An arginine projecting from a helix, with a valine and a leucine close by, marked the site at which a nanobody was modelled against an anti-anti-sigma factor from Mycolicibacterium. Every structure and outcome described here was predicted by computation, and none was tested experimentally.

Target sequence: MSTAWQSATVVRISAGGEVDAANSERLARYVFRYGANCRHLILDLSGVEFFAVDAFSTLRTIGHRCATAQVNWTLIPSRAVSRVLTLADPRGVLLSDALIAS

Starting nanobody: QVQLVESGGGLVQAGGSLRLSCAASGSTSGIEDMGWYRQAPGKQRDFLAVISSSGRTLYADSVKGRFTISRDNAKNTAYLQMNSLKVEDTAVYYCAAADYSDPNKAYWGQGTQVTVSS

In silico complex, binder last:
């Protein structure tokens, strides 16, 4: 996982490899720790090669925290993440107004 | 091409149970995730549950604890066990599947009617 501030208020947090329920809480804690005090979070999951359906709950947790903190966020999915989004959130409403980058 | 056919719907009294089946056929080798959804008249289609080929699951909060998704990979079939049914569970229930070739596309079944009477 890596962190790059794009500006004083925009942070990009990147992860890759495999994400499942066993390690997805660690991803969320990383986002909350290193994304603190941003106004816009870019969560870059384009490097994620495997994304388990039960890890979707972690994306919901991140979205809820962003909404509570009035932080806008963008999700950059991989093919693996997109497949899960297509089935778990077909109406695009469960991730607290996330902008889904293509 | 993938075809999905739901079965097992019908009329049931409140408090009862039903088990739905969704059989996939055609070019099924790329199917990783299968899910269940429902749509009541005048409402949008709601997500209920999804299961991976390895058996990992995700449930909508509204049905967690009452509905159980499972699958038989040898048969390319997903199941939805629905317990403690309520009148508000009345809907057409749909199965969907996604494959690796187009992660933004889902294949949908025709739906099966579930009617819960008081």

Residues are numbered sequentially along each chain, not by an antibody scheme. Initially, the nanobody's CDR1 and CDR3 gathered around target Arg83 and Leu87, CDR2 lay near Asp54 and Phe56, and the framework reached Arg60 and Arg91. Each mutant was compared with the parent sequence, meaning the best design up to that point.

## Mutant 1

E32W+P103Q+N104T ranked far worse and yielded no reliable complex. In the parent, CDR1 Glu32 had rested against target Arg83, while CDR3 Pro103 lay on Arg79, Ser82 and Arg83 and made a backbone hydrogen bond to Thr86. Asn104 was peripheral. Losing an acid and a rigid proline beside these arginines may both have mattered.

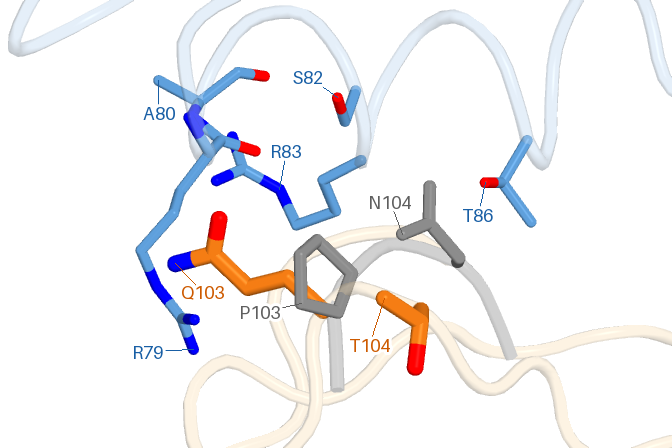
P103Q and N104T overlaid on the parent pose near target Arg79, Ser82, Arg83 and Thr86, with old side chains gray, new ones orange and target residues blue. Only one of the repeated predictions is pictured each time, with dashes for its possible hydrogen bonds; the text counts only contacts that most of the models share.

## Mutant 2

E32D+A98G+K105S also fell far behind in the prediction, with no dependable pose. The change at 32 kept the charge, and Lys105 had only grazed target Thr86. Glycine, however, removed the methyl group that CDR3 Ala98 placed against target Arg83 and Leu87, a plausible but unisolated cause.

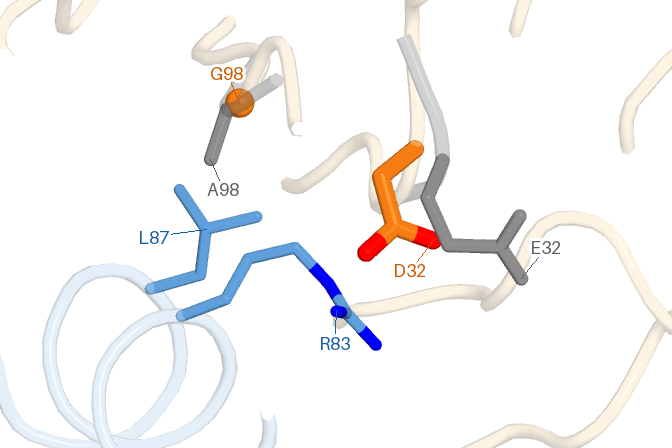
A98G and E32D overlaid on the parent pose beside target Arg83 and Leu87.

## Mutant 3

M34W+P103S+N104L underperformed severely in silico and could not be placed with confidence. Met34 and Asn104 had been marginal to the interface, whereas Pro103 sat directly on the target helix. Either a looser CDR3 or the added bulk of tryptophan and leucine could have been responsible.

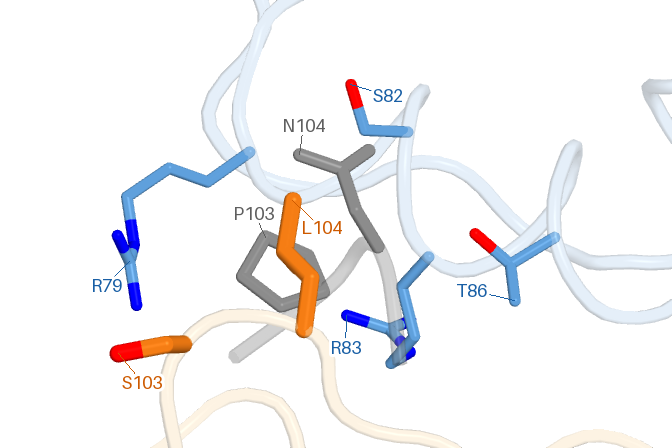
P103S and N104L overlaid on the parent pose near target Arg79, Ser82, Arg83 and Thr86.

## Mutant 4

R56S+D99E+K105R ranked about level with the parent, which was retained. CDR2 Arg56 had formed salt bridges with target Asp20 and Asp54; serine instead hydrogen-bonded to the side chain and backbone of Asp54. The conservative CDR3 changes stayed peripheral, and nanobody Leu58 gained contact with target Val53. A positive charge at 56 thus appeared dispensable.

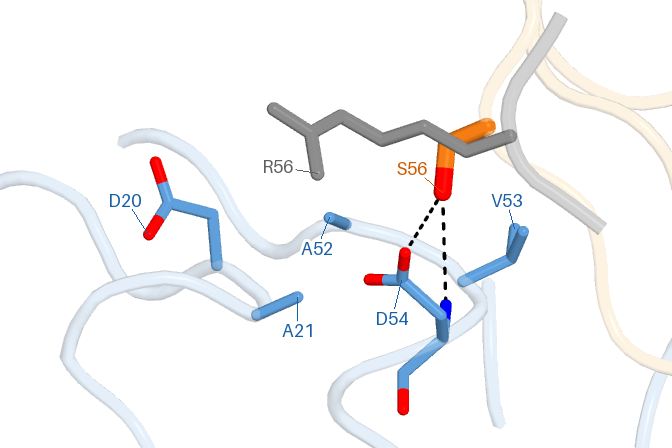
R56S beside target Asp20, Ala52 and Asp54.

## Mutant 5

D33T+R56K+P103T was predicted to bind much more weakly, and no credible complex emerged. Threonine could not reproduce the salt bridge from CDR1 Asp33 to target Arg83. Lysine kept the charge at 56 but lacked arginine's broad hydrogen-bonding group, and Pro103 was lost too, so the cause remained unresolved.

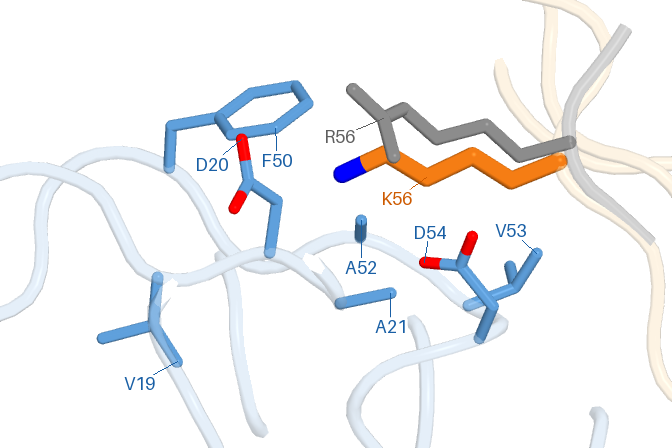
R56K overlaid on the parent pose near target Asp20, Ala52 and Asp54.

## Mutant 6

Y100P+S101V+A106G ranked worse. Tyr100 had lain against target Arg83 and hydrogen-bonded through its backbone to Arg79, but proline held no lasting contact. Val101 preserved serine's backbone bond to Arg79, while Gly106 lost a faint contact with Thr86 and Leu87. Proline, which is constrained and lacks an amide hydrogen, may have distorted this stretch of CDR3.

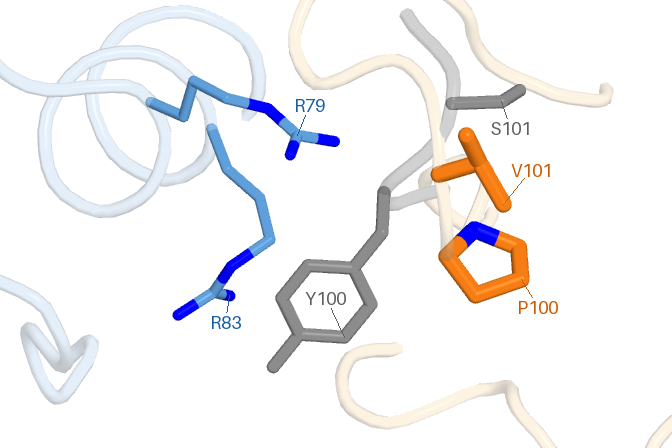
Y100P and S101V beside target Arg79 and Arg83.

## Mutant 7

A98L alone came out far behind in the prediction, leaving no trustworthy pose. Alanine had fitted against target Arg83 and Leu87, and the space there was probably too tight for a branched side chain.

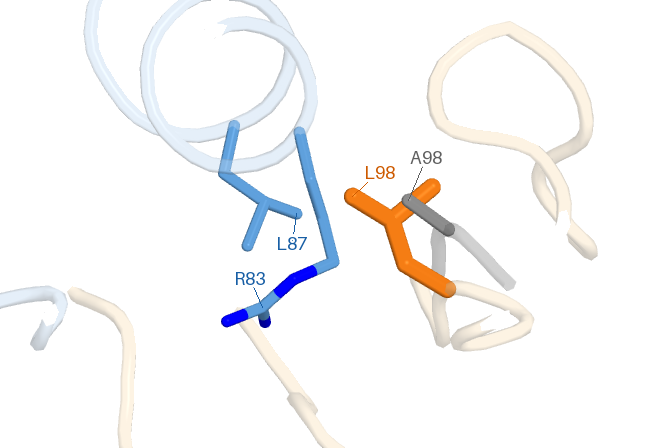
A98L beside target Arg83 and Leu87.

## Mutant 8

D33E+S101A+P103E outperformed the parent in silico and replaced it. Glu33 kept the salt bridge to target Arg83 and the contact with Leu87. Glu103 covered the same residues as proline, exchanging the Thr86 hydrogen bond for a salt bridge to Arg79, while Ala101 lost its backbone bond to Arg79. Elsewhere in the nanobody, Asp99 gained a backbone bond to Arg83, and Glu32 and Tyr37 lost packing. The new charge pair may have helped, although no change was tested alone.

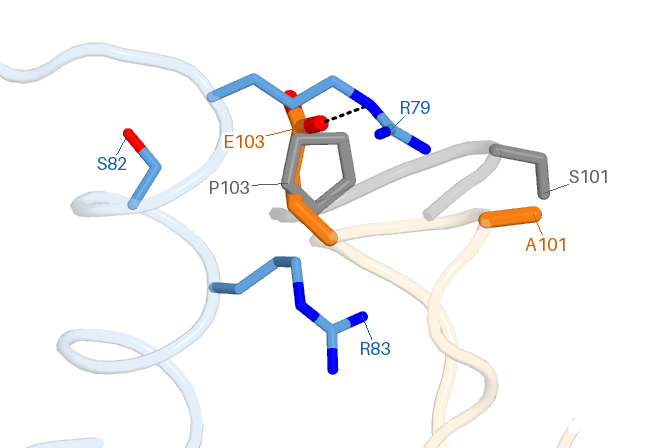
P103E and S101A beside target Arg79, Ser82 and Arg83.

## Mutant 9

R56K+D99N+Y100F ranked far below the new parent and gave no convincing complex. Arg56 had bridged target Asp20 and Asp54, Asp99 had bonded to Arg83 through its backbone, and Tyr100 had only brushed Arg83. Lysine at 56 again accompanied a steep decline, but removing an acid near the target's arginines was another possible cause.

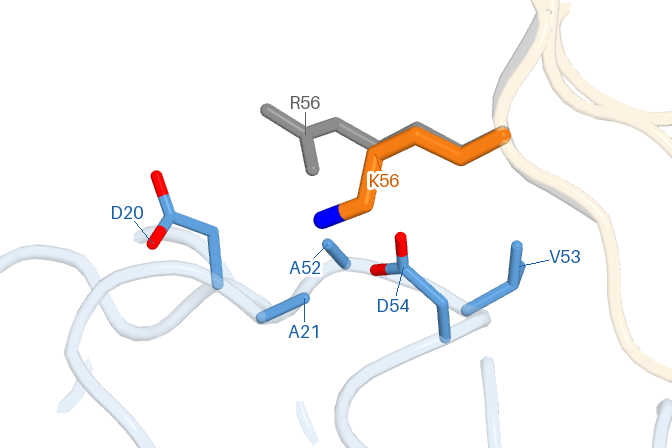
R56K overlaid on the parent pose near target Asp20, Ala52 and Asp54.

## Mutant 10

E32D+E33L+E103P was predicted to bind more tightly and became the parent sequence. Leu33 gave up the salt bridge to target Arg83 but packed against that residue, Val84 and Leu87, while Asp32 took over the charge pairing. The restored Pro103 traded the Arg79 salt bridge for the backbone bond to Thr86. Nanobody Tyr37, Arg45 and Val50 regained contacts, although Arg56 lost its bridge to Asp20 and Asp99 its bond to Arg83. Leucine plausibly suited this largely nonpolar patch better than an acid.

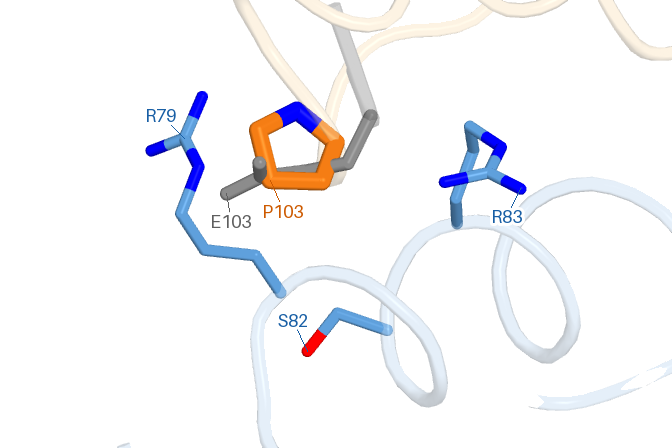
E103P beside target Arg79, Ser82 and Arg83.

## Mutant 11

L58V+Y100R+D102N came out behind in the prediction. CDR2 Leu58 had packed against target Phe56, which the shorter valine only skimmed. Arg100 lost tyrosine's backbone bond to target Arg79 and most of its contact with Arg83, and Asn102 lost a slight contact with Arg79. Making CDR3 more positive beside these arginines may have compounded the poorer packing.

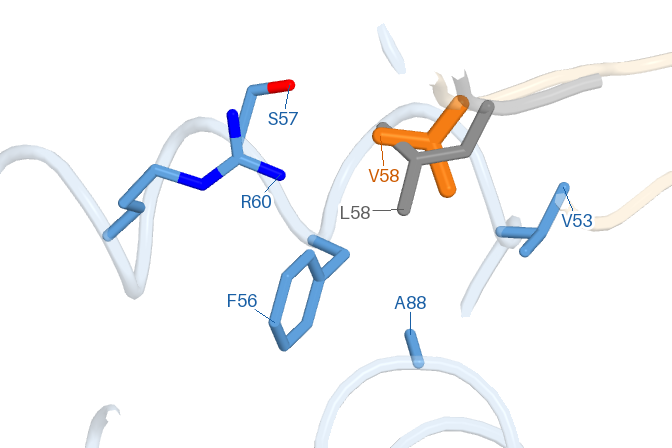
L58V near target Val53, Phe56, Ser57, Arg60 and Ala88.

## Mutant 12

G35Y+R56F+D99G underperformed badly in silico, without a reliable pose. Phenylalanine could not replace the salt bridge from Arg56 to target Asp54, and tyrosine added bulk where Gly35 had just reached Leu87. Asp99 had no persistent contact, though glycine could have loosened CDR3.

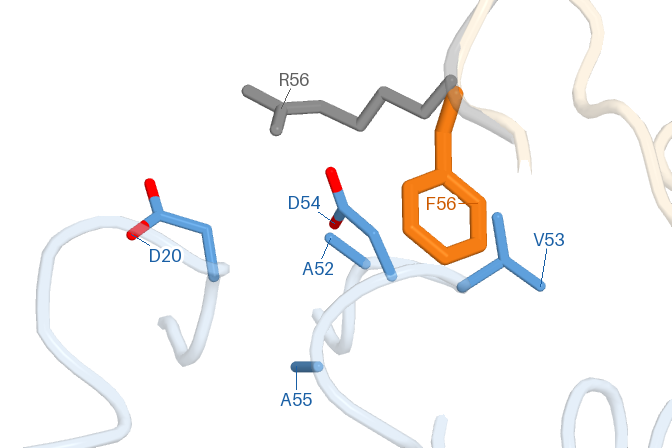
R56F overlaid on the parent pose near target Asp20, Ala52 and Asp54.

## Mutant 13

A98L, now made in the updated parent, again ranked far worse. Leucine was modelled against target Arg83, Thr86 and Leu87, where alanine had packed only on Leu87. The wider contact did not explain the decline, but crowding would fit both tests of this change.

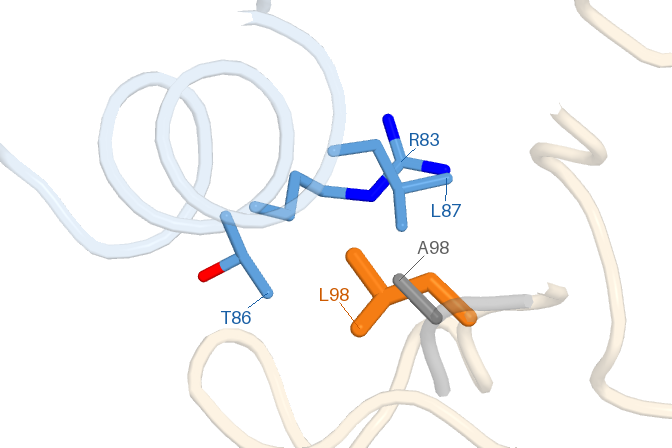
A98L beside target Arg83, Thr86 and Leu87.

## Mutant 14

With P103I, predicted binding was much weaker. Isoleucine retained the contacts with target Arg79 and Ser82 and the backbone bond to Thr86, but no longer packed on Arg83. Proline and glutamate had both reached that arginine, suggesting that fit against it mattered more than hydrophobicity.

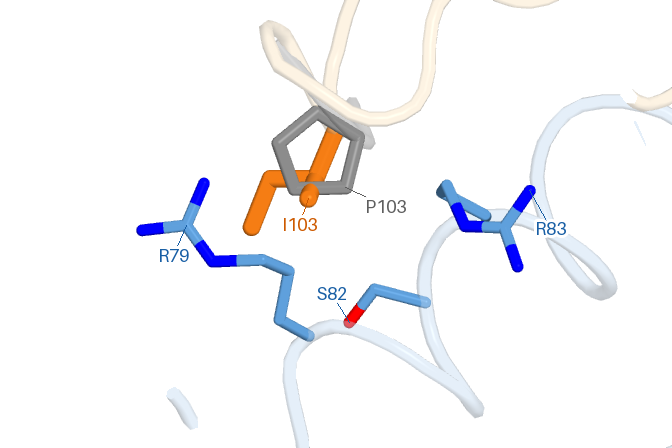
P103I beside target Arg79, Ser82 and Arg83.

## Mutant 15

L58D+N104I+A106V finished far behind in the prediction and had no dependable pose. Aspartate put a charge where leucine had met target Phe56, not far from the acidic Asp54. The CDR3 changes introduced branched, nonpolar side chains at positions that had only grazed the helix around Thr86. Their separate effects could not be distinguished.

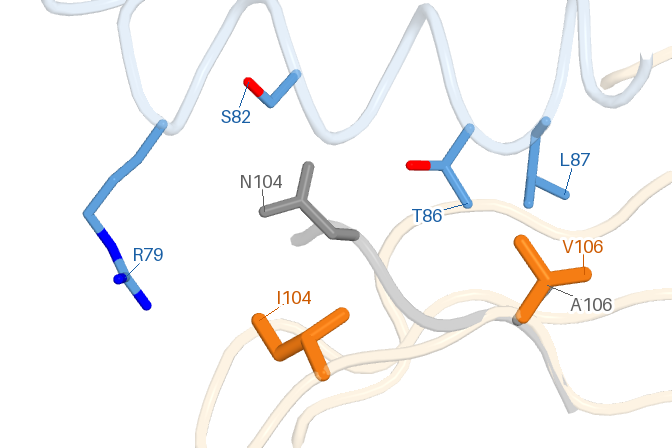
N104I and A106V overlaid on the parent pose near target Ser82, Thr86 and Leu87.

## Mutant 16

Y100A outperformed the parent in silico and was kept. The tyrosine's packing on target Arg83 disappeared, and the backbone hydrogen bond at 100 moved from Arg79 to Arg83. Nanobody Ala98 regained contact with Arg83, although Asp32 lost its salt bridge and Leu33 its contact with Leu87. Removing the ring may have let CDR3 settle more favorably around the arginine.

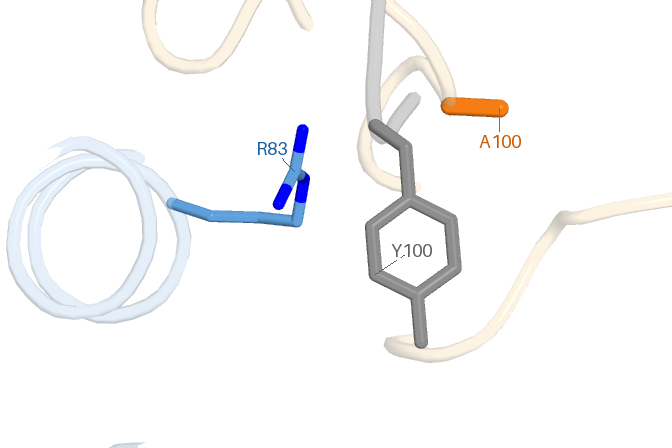
Y100A beside target Arg83.

## The resulting design

Mutant 16 was the best design overall. It carried E32D+D33L+Y100A+S101A, ranked far better than the starting nanobody and had a confidently predicted interface.

Final sequence: QVQLVESGGGLVQAGGSLRLSCAASGSTSGIDLMGWYRQAPGKQRDFLAVISSSGRTLYADSVKGRFTISRDNAKNTAYLQMNSLKVEDTAVYYCAAADAADPNKAYWGQGTQVTVSS

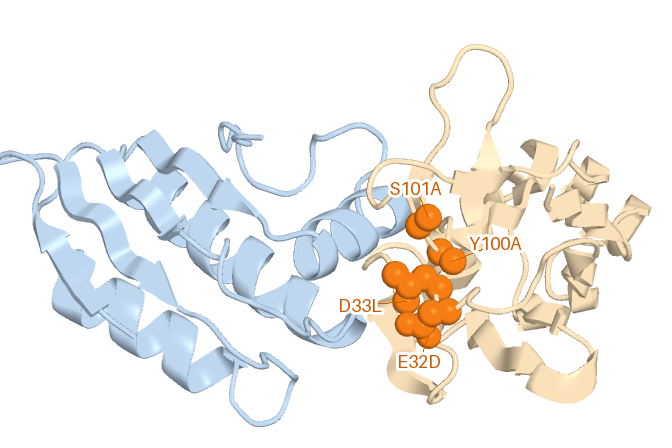
The whole final complex, with the target pale blue, the nanobody pale orange and side chains that differ from the start as orange spheres.

The predictions favored a close, compact fit around target Arg83, without requiring a salt bridge to it. This came from leucine at nanobody position 33, which also met Val84, alanine at 98 against Leu87, small residues at 100 and 101 with backbone bonds to Arg83 and Arg79, and proline at 103, although glutamate was accommodated there. In CDR2, the favored designs kept nonpolar Val50 against target Val53 and Leu87, Leu58 against Phe56, and a hydrogen-bond donor at 56 facing Asp54, with serine apparently serving as well as arginine.

The framework was never varied, but it supplied much of the modelled interface: Tyr37 and Phe47 met target Leu87, Ala88 and Pro90, Gln44, Arg45 and Asp46 engaged Arg91, and Asp61 paired with Arg60. The clearest changes to avoid were leucine at 98 and isoleucine at 103. Evidence from combined changes also weighed, less certainly, against shortening or charging Leu58, proline or arginine at 100, and lysine or phenylalanine at 56.